# Designing a minibinder for a Rhodococcus DUF4440 protein

The starting design is a 78-residue minibinder that rests its loops, strands and a helix against a DUF4440 domain-containing protein from an unclassified Rhodococcus.

Target: MAIEHVIGLEKALLDPATRSSQTELDRLLDPSFEEIGASGRLWTRREMIAALIDAPESEPIKSANFNGRRIADDIVHVTYETWHEDRHARRSSWWRRVDAGWTLLFHQGTPIQAVARKRSADIKTALPR

Starting binder: MEEKEIELLAEFETEDGFIIRVELENDLIVTVFVYYKGELLWSKEYDLGGLKGYGIIDVALHAIKKAEEFIEEYLKNQ

Folding the sequences together gives this model.
């Protein structure tokens, strides 16, 4: 089913192997892809790919509460939540059908308030020396 | 009126006398700086607002590694 398939693609974009792969990002991100970041910054496709390729290697991002709706014949809207460290967000994505597949057209995550923690102490502990 | 909030995440000196400084702006932007004898040689910014779920600590450690890579390359070209 299209909705289940698109949710699978959304989950793939949370996987470190996909997020660090130029080939997979080129396949999954629509030519017109944009994202509104948590700061309000508008990210272009080129900027997002560059940032993901340059980003640290990480554990898989925890996600849950996926909901998909077929808004039009060629549009699926997906919402879900993610967690990592003290960062929690509710996310919205629009996927567009292109030929035989689906590509991500738009994404926006909205931070949900998290419990504050001491970051400088954690960084000191993790430094090699 | 809103003001920038800057948190110092780390600052230390390397064996070769470089200062690596990491700052967090408004809980979203991690910037790493490399100084030598008080002069800024290099910096890099990571905007976590678009990275989906990356943690500040993970990015700060990554930024420090990149700063160390810059220093290593800088020393090779002296």
């Amino acid at each position: 089913m299209a909705i289940e398939h698109v949710i699978g693609l959304e989950k793939a974009l949370l996987d470190p192997a996909t997020r660090s792969s130029q080939t997979e990002l080129d396949r999954l991100l629509d030519p017109s892809f944009e994202e509104i970041g948590a700061s309000g910054r508008l990210w272009t496709r080129r900027e997002m790919i560059a940032a993901l390729i340059d980003a640290p290697e990480s554990e898989p991002i925890k996600s849950a509460n996926f909901n998909g709706r077929r808004i039009a014949d060629d549009i699926v809207h997906v919402t879900y939540e993610t967690w990592h460290e003290d960062r929690h967000a509710r996310r919205s994505s629009w996927w567009r059908r292109v030929d035989a597949g689906w590509t991500l057209l738009f994404h926006q995550g909205t931070p949900i308030q998290a419990v504050a923690r001491k970051r400088s102490a954690d960084i000191k502990t993790a430094l090699p020396r | 009126m809103e003001e920038k909030e800057i948190e110092l995440l780390a600052e230390f000196e390397t064996e070769d006398g470089f200062i690596i400084r990491v700052e967090l702006e408004n809980d979203l932007i991690v910037t790493v700086f490399v100084y030598y004898k008080g002069e800024l040689l290099w910096s890099k910014e990571y905007d976590l607002g678009g990275l989906k779920g990356y943690g500040i600590i993970d990015v700060a450690l990554h930024a420090i590694k990149k700063a160390e890579e810059f220093i290593e390359e800088y020393l090779k070209n002296q």

The binder's loop residues L51 and Y54 lie against target R19, its D47 pairs with target R41, and its helix runs past target E85 and I123. All structures, and all verdicts on whether a mutation helps or harms binding, are computed rather than measured. Mutations always refer to the binder, and each mutant is compared with the working design, the best so far.

## K52->Q

Q: Does binding get worse or better with K52->Q?

A: Better, by prediction. Lysine pairs with target E10 but also lies against target R91 and H107. Glutamine trades these contacts for a backbone hydrogen bond to target R19, perhaps easing repulsion from R91. The mutation is kept.

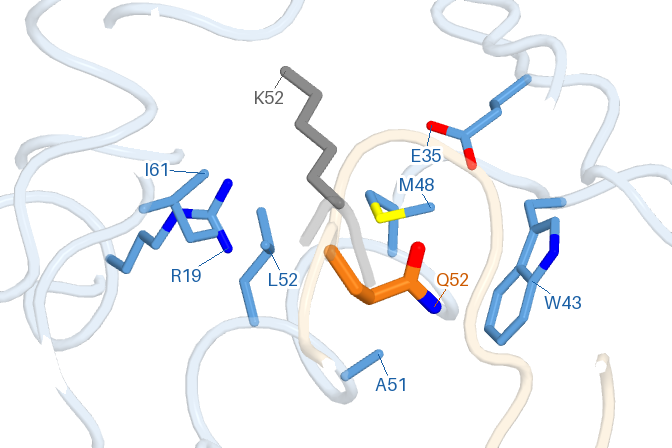
K52->Q near target R19, E35 and A51, with the old side chain gray, the new one orange and target residues blue. Here and below, any dashes link polar atoms that lie close in one sampled model; the description keeps to bonds found in a majority of the models.

## K44->H and I57->R

Q: Could K44->H with I57->R boost binding?

A: No, predicted binding falls. Binder position 44 swaps its salt bridge to target D54 for a hydrogen bond, while position 57 leaves target E85 and D122 for A126. Either loss could matter, and neither mutation stays.

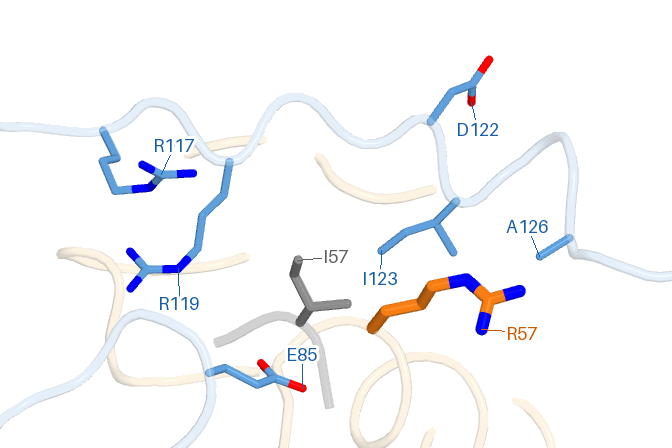
I57->R near target E85, D122 and A126.

## D47->Y

Q: How does D47->Y look for binding?

A: Promising: modelled binding improves. Aspartate hydrogen-bonds to target S39 and touches W43, whereas tyrosine rests against both and against target R41. Its broad ring probably covers this patch better. Y47 joins Q52 in the working design.

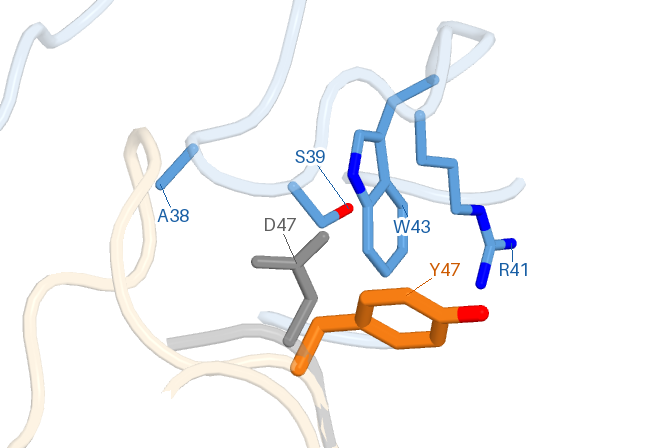
D47->Y beside target S39, R41 and W43.

## L51->E and I57->V

Q: Is L51->E with I57->V predicted to improve on the working design?

A: No, it is a step backward. Binder L51 nestles against target M48 and H107, its backbone bonding to target R19 and E35. Glutamate loses all this and touches target W43, while the shorter valine keeps target E85 but loses I123. Both are dropped.

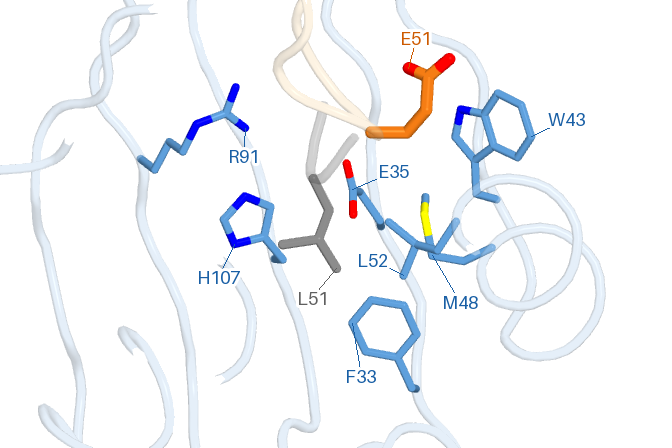
L51->E among target E35, W43, M48 and H107.

## I57->S

Q: Is binding weaker or stronger with I57->S?

A: Weaker, by prediction. Serine retains the backbone bond to target E85 but loses isoleucine's packing against target E85 and I123, suggesting that nonpolar bulk matters here. Isoleucine stays.

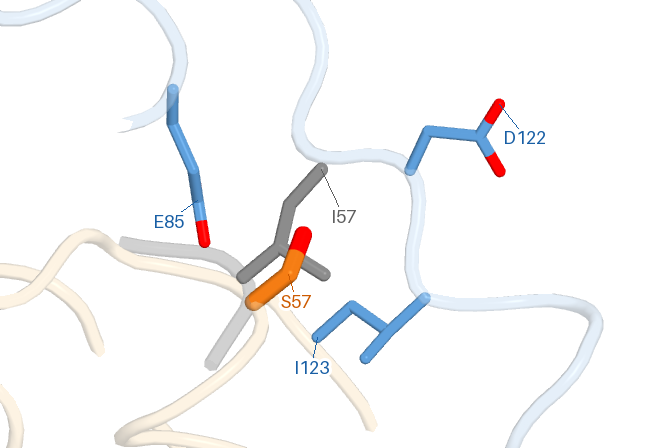
I57->S near target E85, D122 and I123.

## G50->N

Q: Could G50->N tighten the binder's hold?

A: No, computed binding drops sharply. Glycine's backbone hydrogen bond to target R91 gives way to asparagine's contacts with target W43 and M48. The loop may need glycine's flexibility more than added contacts, and glycine remains.

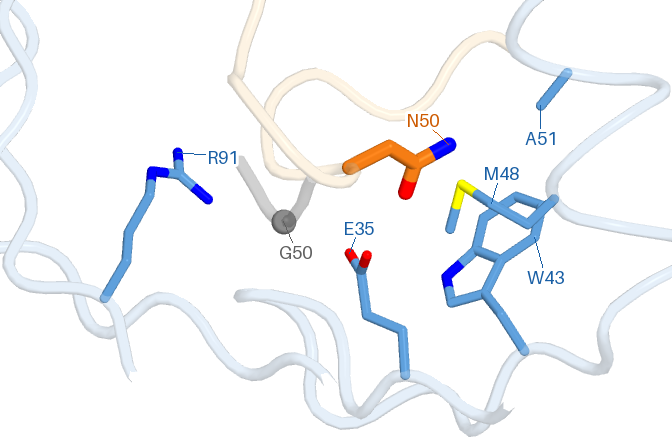
G50->N near target W43, M48 and R91.

## L51->E

Q: How does L51->E look on its own?

A: Poor; predicted binding deteriorates even without I57->V. Glutamate contacts target G37, S39 and W43, abandoning leucine's packing and backbone bonds. A charge seems ill suited to leucine's place beside target M48. The mutant is set aside.

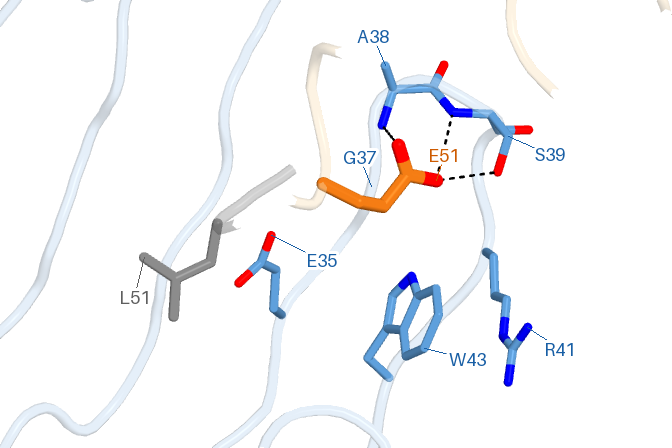
L51->E near target G37, S39 and W43, with the old binder laid onto the new pose.

## L9->Q

Q: Is the L9->Q mutant expected to beat the working design?

A: No, it is predicted to fall far behind. Leucine, on the binder's first strand, only grazes target R119, I123 and K124, and glutamine grazes just K124. These contacts do not explain so large a loss. Leucine is retained.

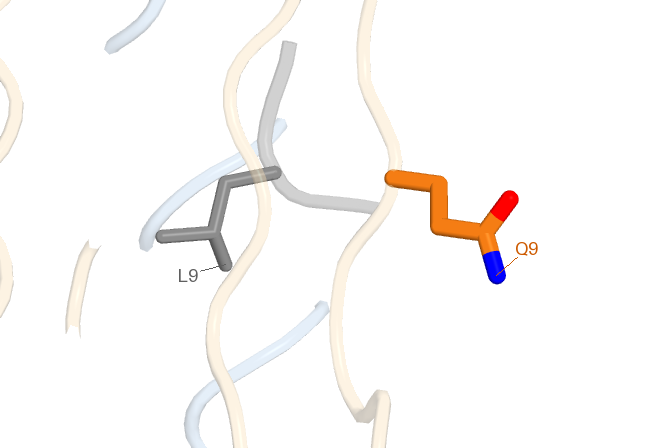
L9->Q, with the old binder laid onto the new pose and no target residue close enough to draw.

## G50->H

Q: Does G50->H make binding worse or better?

A: Far worse, as modelled. Like asparagine, histidine leans on target W43 and M48 and forfeits the backbone bond to target R91. This again suggests that a side chain distorts the loop, which keeps its glycine.

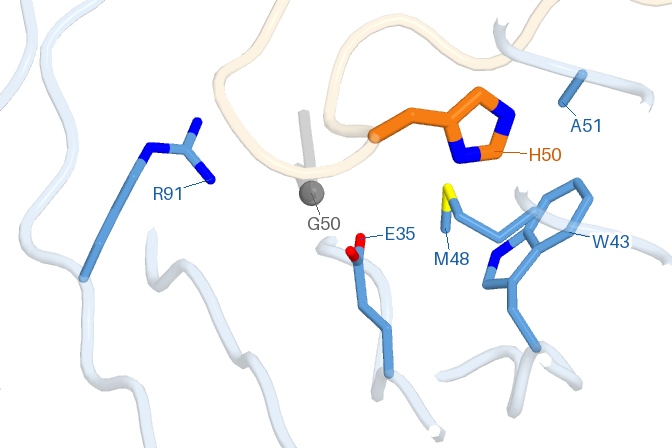
G50->H near target W43, M48 and R91.

## Y54->L and E68->A

Q: Might Y54->L with E68->A strengthen binding?

A: No, expected binding is much weaker. Tyrosine hydrogen-bonds to target R19 and spans target A55, P56, S58, I61 and H84; leucine reaches only A55 and P56. Alanine removes a faint helix contact with target P128. Losing the ring is the likelier cause, though it is not tested alone. Neither mutation is kept.

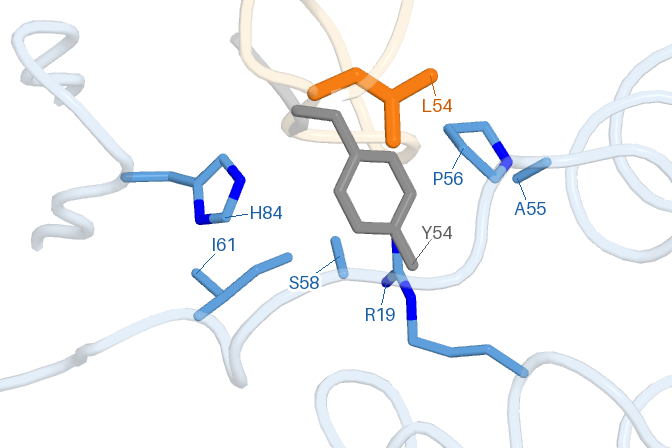
Y54->L among target R19, A55, P56 and H84.

## L51->N and V59->L

Q: How does binding fare with L51->N and V59->L?

A: Very poorly, by prediction. Binder L51 is closely engaged beforehand, while V59, in the helix, merely brushes target P56. The mutant cannot be placed reliably on the target, so its contacts are unknown. It is discarded.

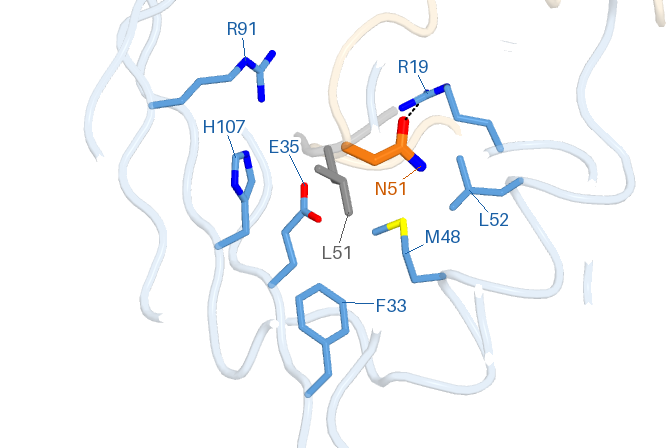
L51->N near target R19, E35, M48 and H107.

## L51->H

Q: Is L51->H a predicted improvement?

A: No, a large step backward. Histidine preserves leucine's backbone bonds and its contacts with target M48 and H107, yet binder I57 loses hold of target E85. The polar ring may shift the neighbouring helix. Leucine stays.

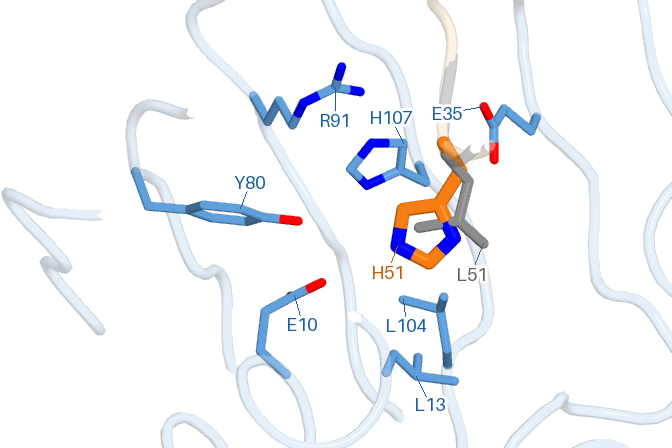
L51->H near target E35, R91 and H107.

## Y46->F and I56->L

Q: Does binding get worse or better with Y46->F and I56->L?

A: Better, as computed. Either ring at strand position 46 only skims target D54. At the start of the binder's helix, leucine keeps the backbone bond to target E85 but loses contact with target R119. Binder I29 gains packing against target S39 while other contacts disappear, so the gain has no clear explanation. Both mutations are carried forward.

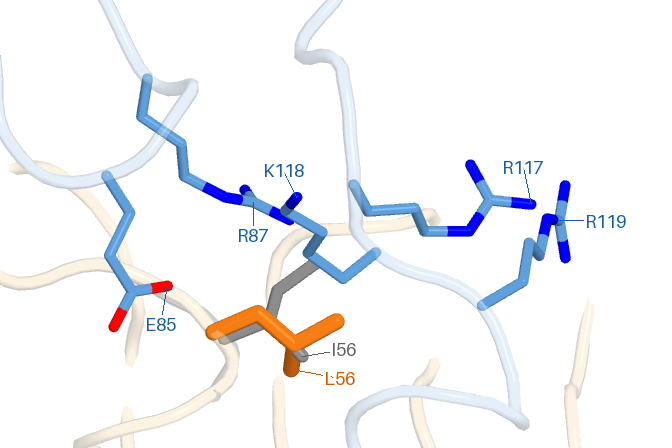
I56->L near target E85, R87 and R119.

## L28->D and I64->L

Q: Could L28->D with I64->L boost binding?

A: No, modelled binding falls steeply. Aspartate hydrogen-bonds to target S39 but loses leucine's contact with target A38, and binder Y47 slips off target S39 and R41. Helix position 64 moves from target P128 to L127. The new charge may disrupt the strand's packing, but the effects cannot be separated. Both are dropped.

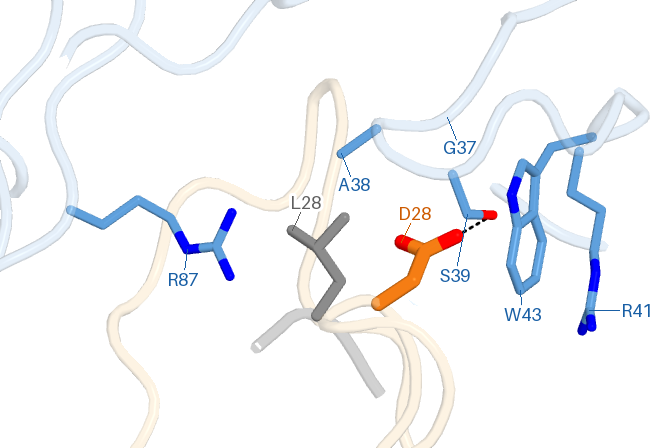
L28->D beside target A38, S39 and R41.

## D27->N and Q52->R

Q: How do D27->N and Q52->R look together?

A: Poor; predicted binding deteriorates greatly. In the working design, binder D27 forms salt bridges with target R87 and R117, and binder Q52 contacts target R19 and A51. The mutant has no dependable placement to compare, and it is not kept.

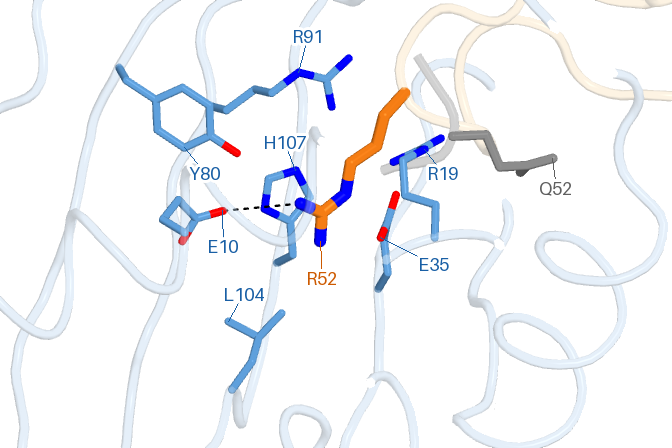
Q52->R near target E10, R19 and R91.

## D27->N

Q: Is D27->N alone expected to improve on the working design?

A: No, it is a major predicted setback. Asparagine hydrogen-bonds to target R87 and R119 but cannot form aspartate's salt bridges. This arginine-rich patch appears to need a negative charge on the binder's loop. Aspartate remains.

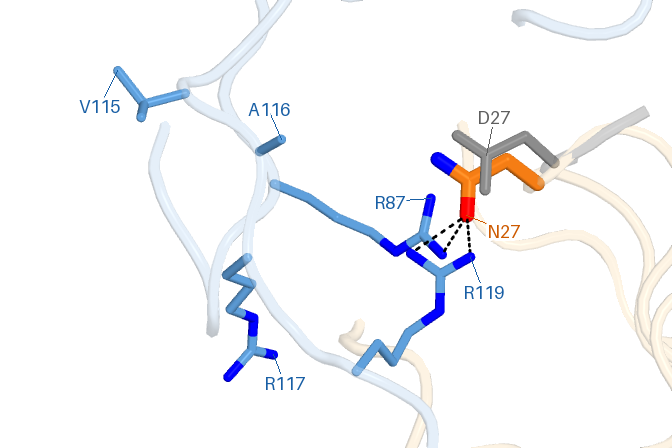
D27->N near target R87, R117 and R119.

## Q52->R and L56->I

Q: Is binding worse or better with Q52->R and L56->I?

A: Far worse, by prediction. Without a trustworthy placement, the fate of these positions' backbone bonds to target R19 and E85 is unknown. Earlier designs accommodate isoleucine at 56, so suspicion falls on the positive arginine, though it is never tested alone. Neither is adopted.

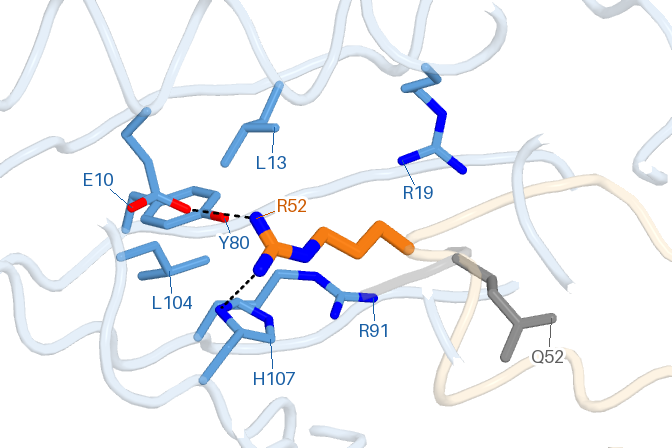
Q52->R near target R19, R91 and H107.

## What this target wants

The best design carries Y46->F, D47->Y, K52->Q and I56->L. It is predicted to bind far better than the start, with a confidently modelled interface.

Final binder: MEEKEIELLAEFETEDGFIIRVELENDLIVTVFVYYKGELLWSKEFYLGGLQGYGLIDVALHAIKKAEEFIEEYLKNQ

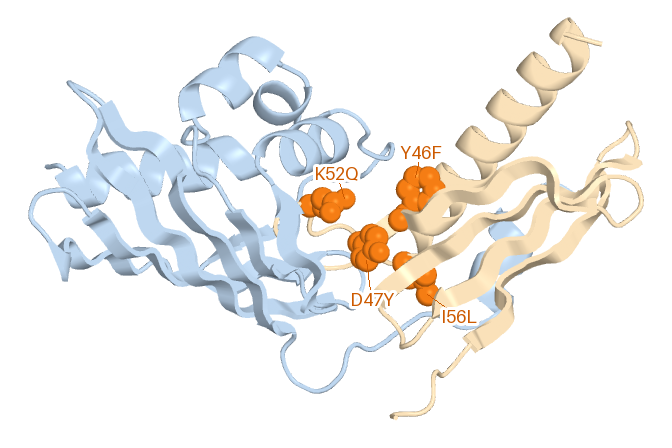
The final complex, with the target pale blue, the binder pale orange and side chains that differ from the start as orange spheres.

The predictions favor a binder loop with glycine at 50, nonpolar leucine at 51, neutral glutamine at 52 and probably tyrosine at 54, together bonding to target R19, E35 and R91. They also favor an aromatic ring at binder 47 against target W43, a negative charge at binder 27 facing target R87 and R117, and nonpolar bulk at binder 56 and 57, whose backbones hold target E85.

On the binder, they argue against side chains at 50, polar replacements at 9, 51 or 57, and neutralizing 27. Less certainly, they disfavor positive charge at 52 and negative charge at 28.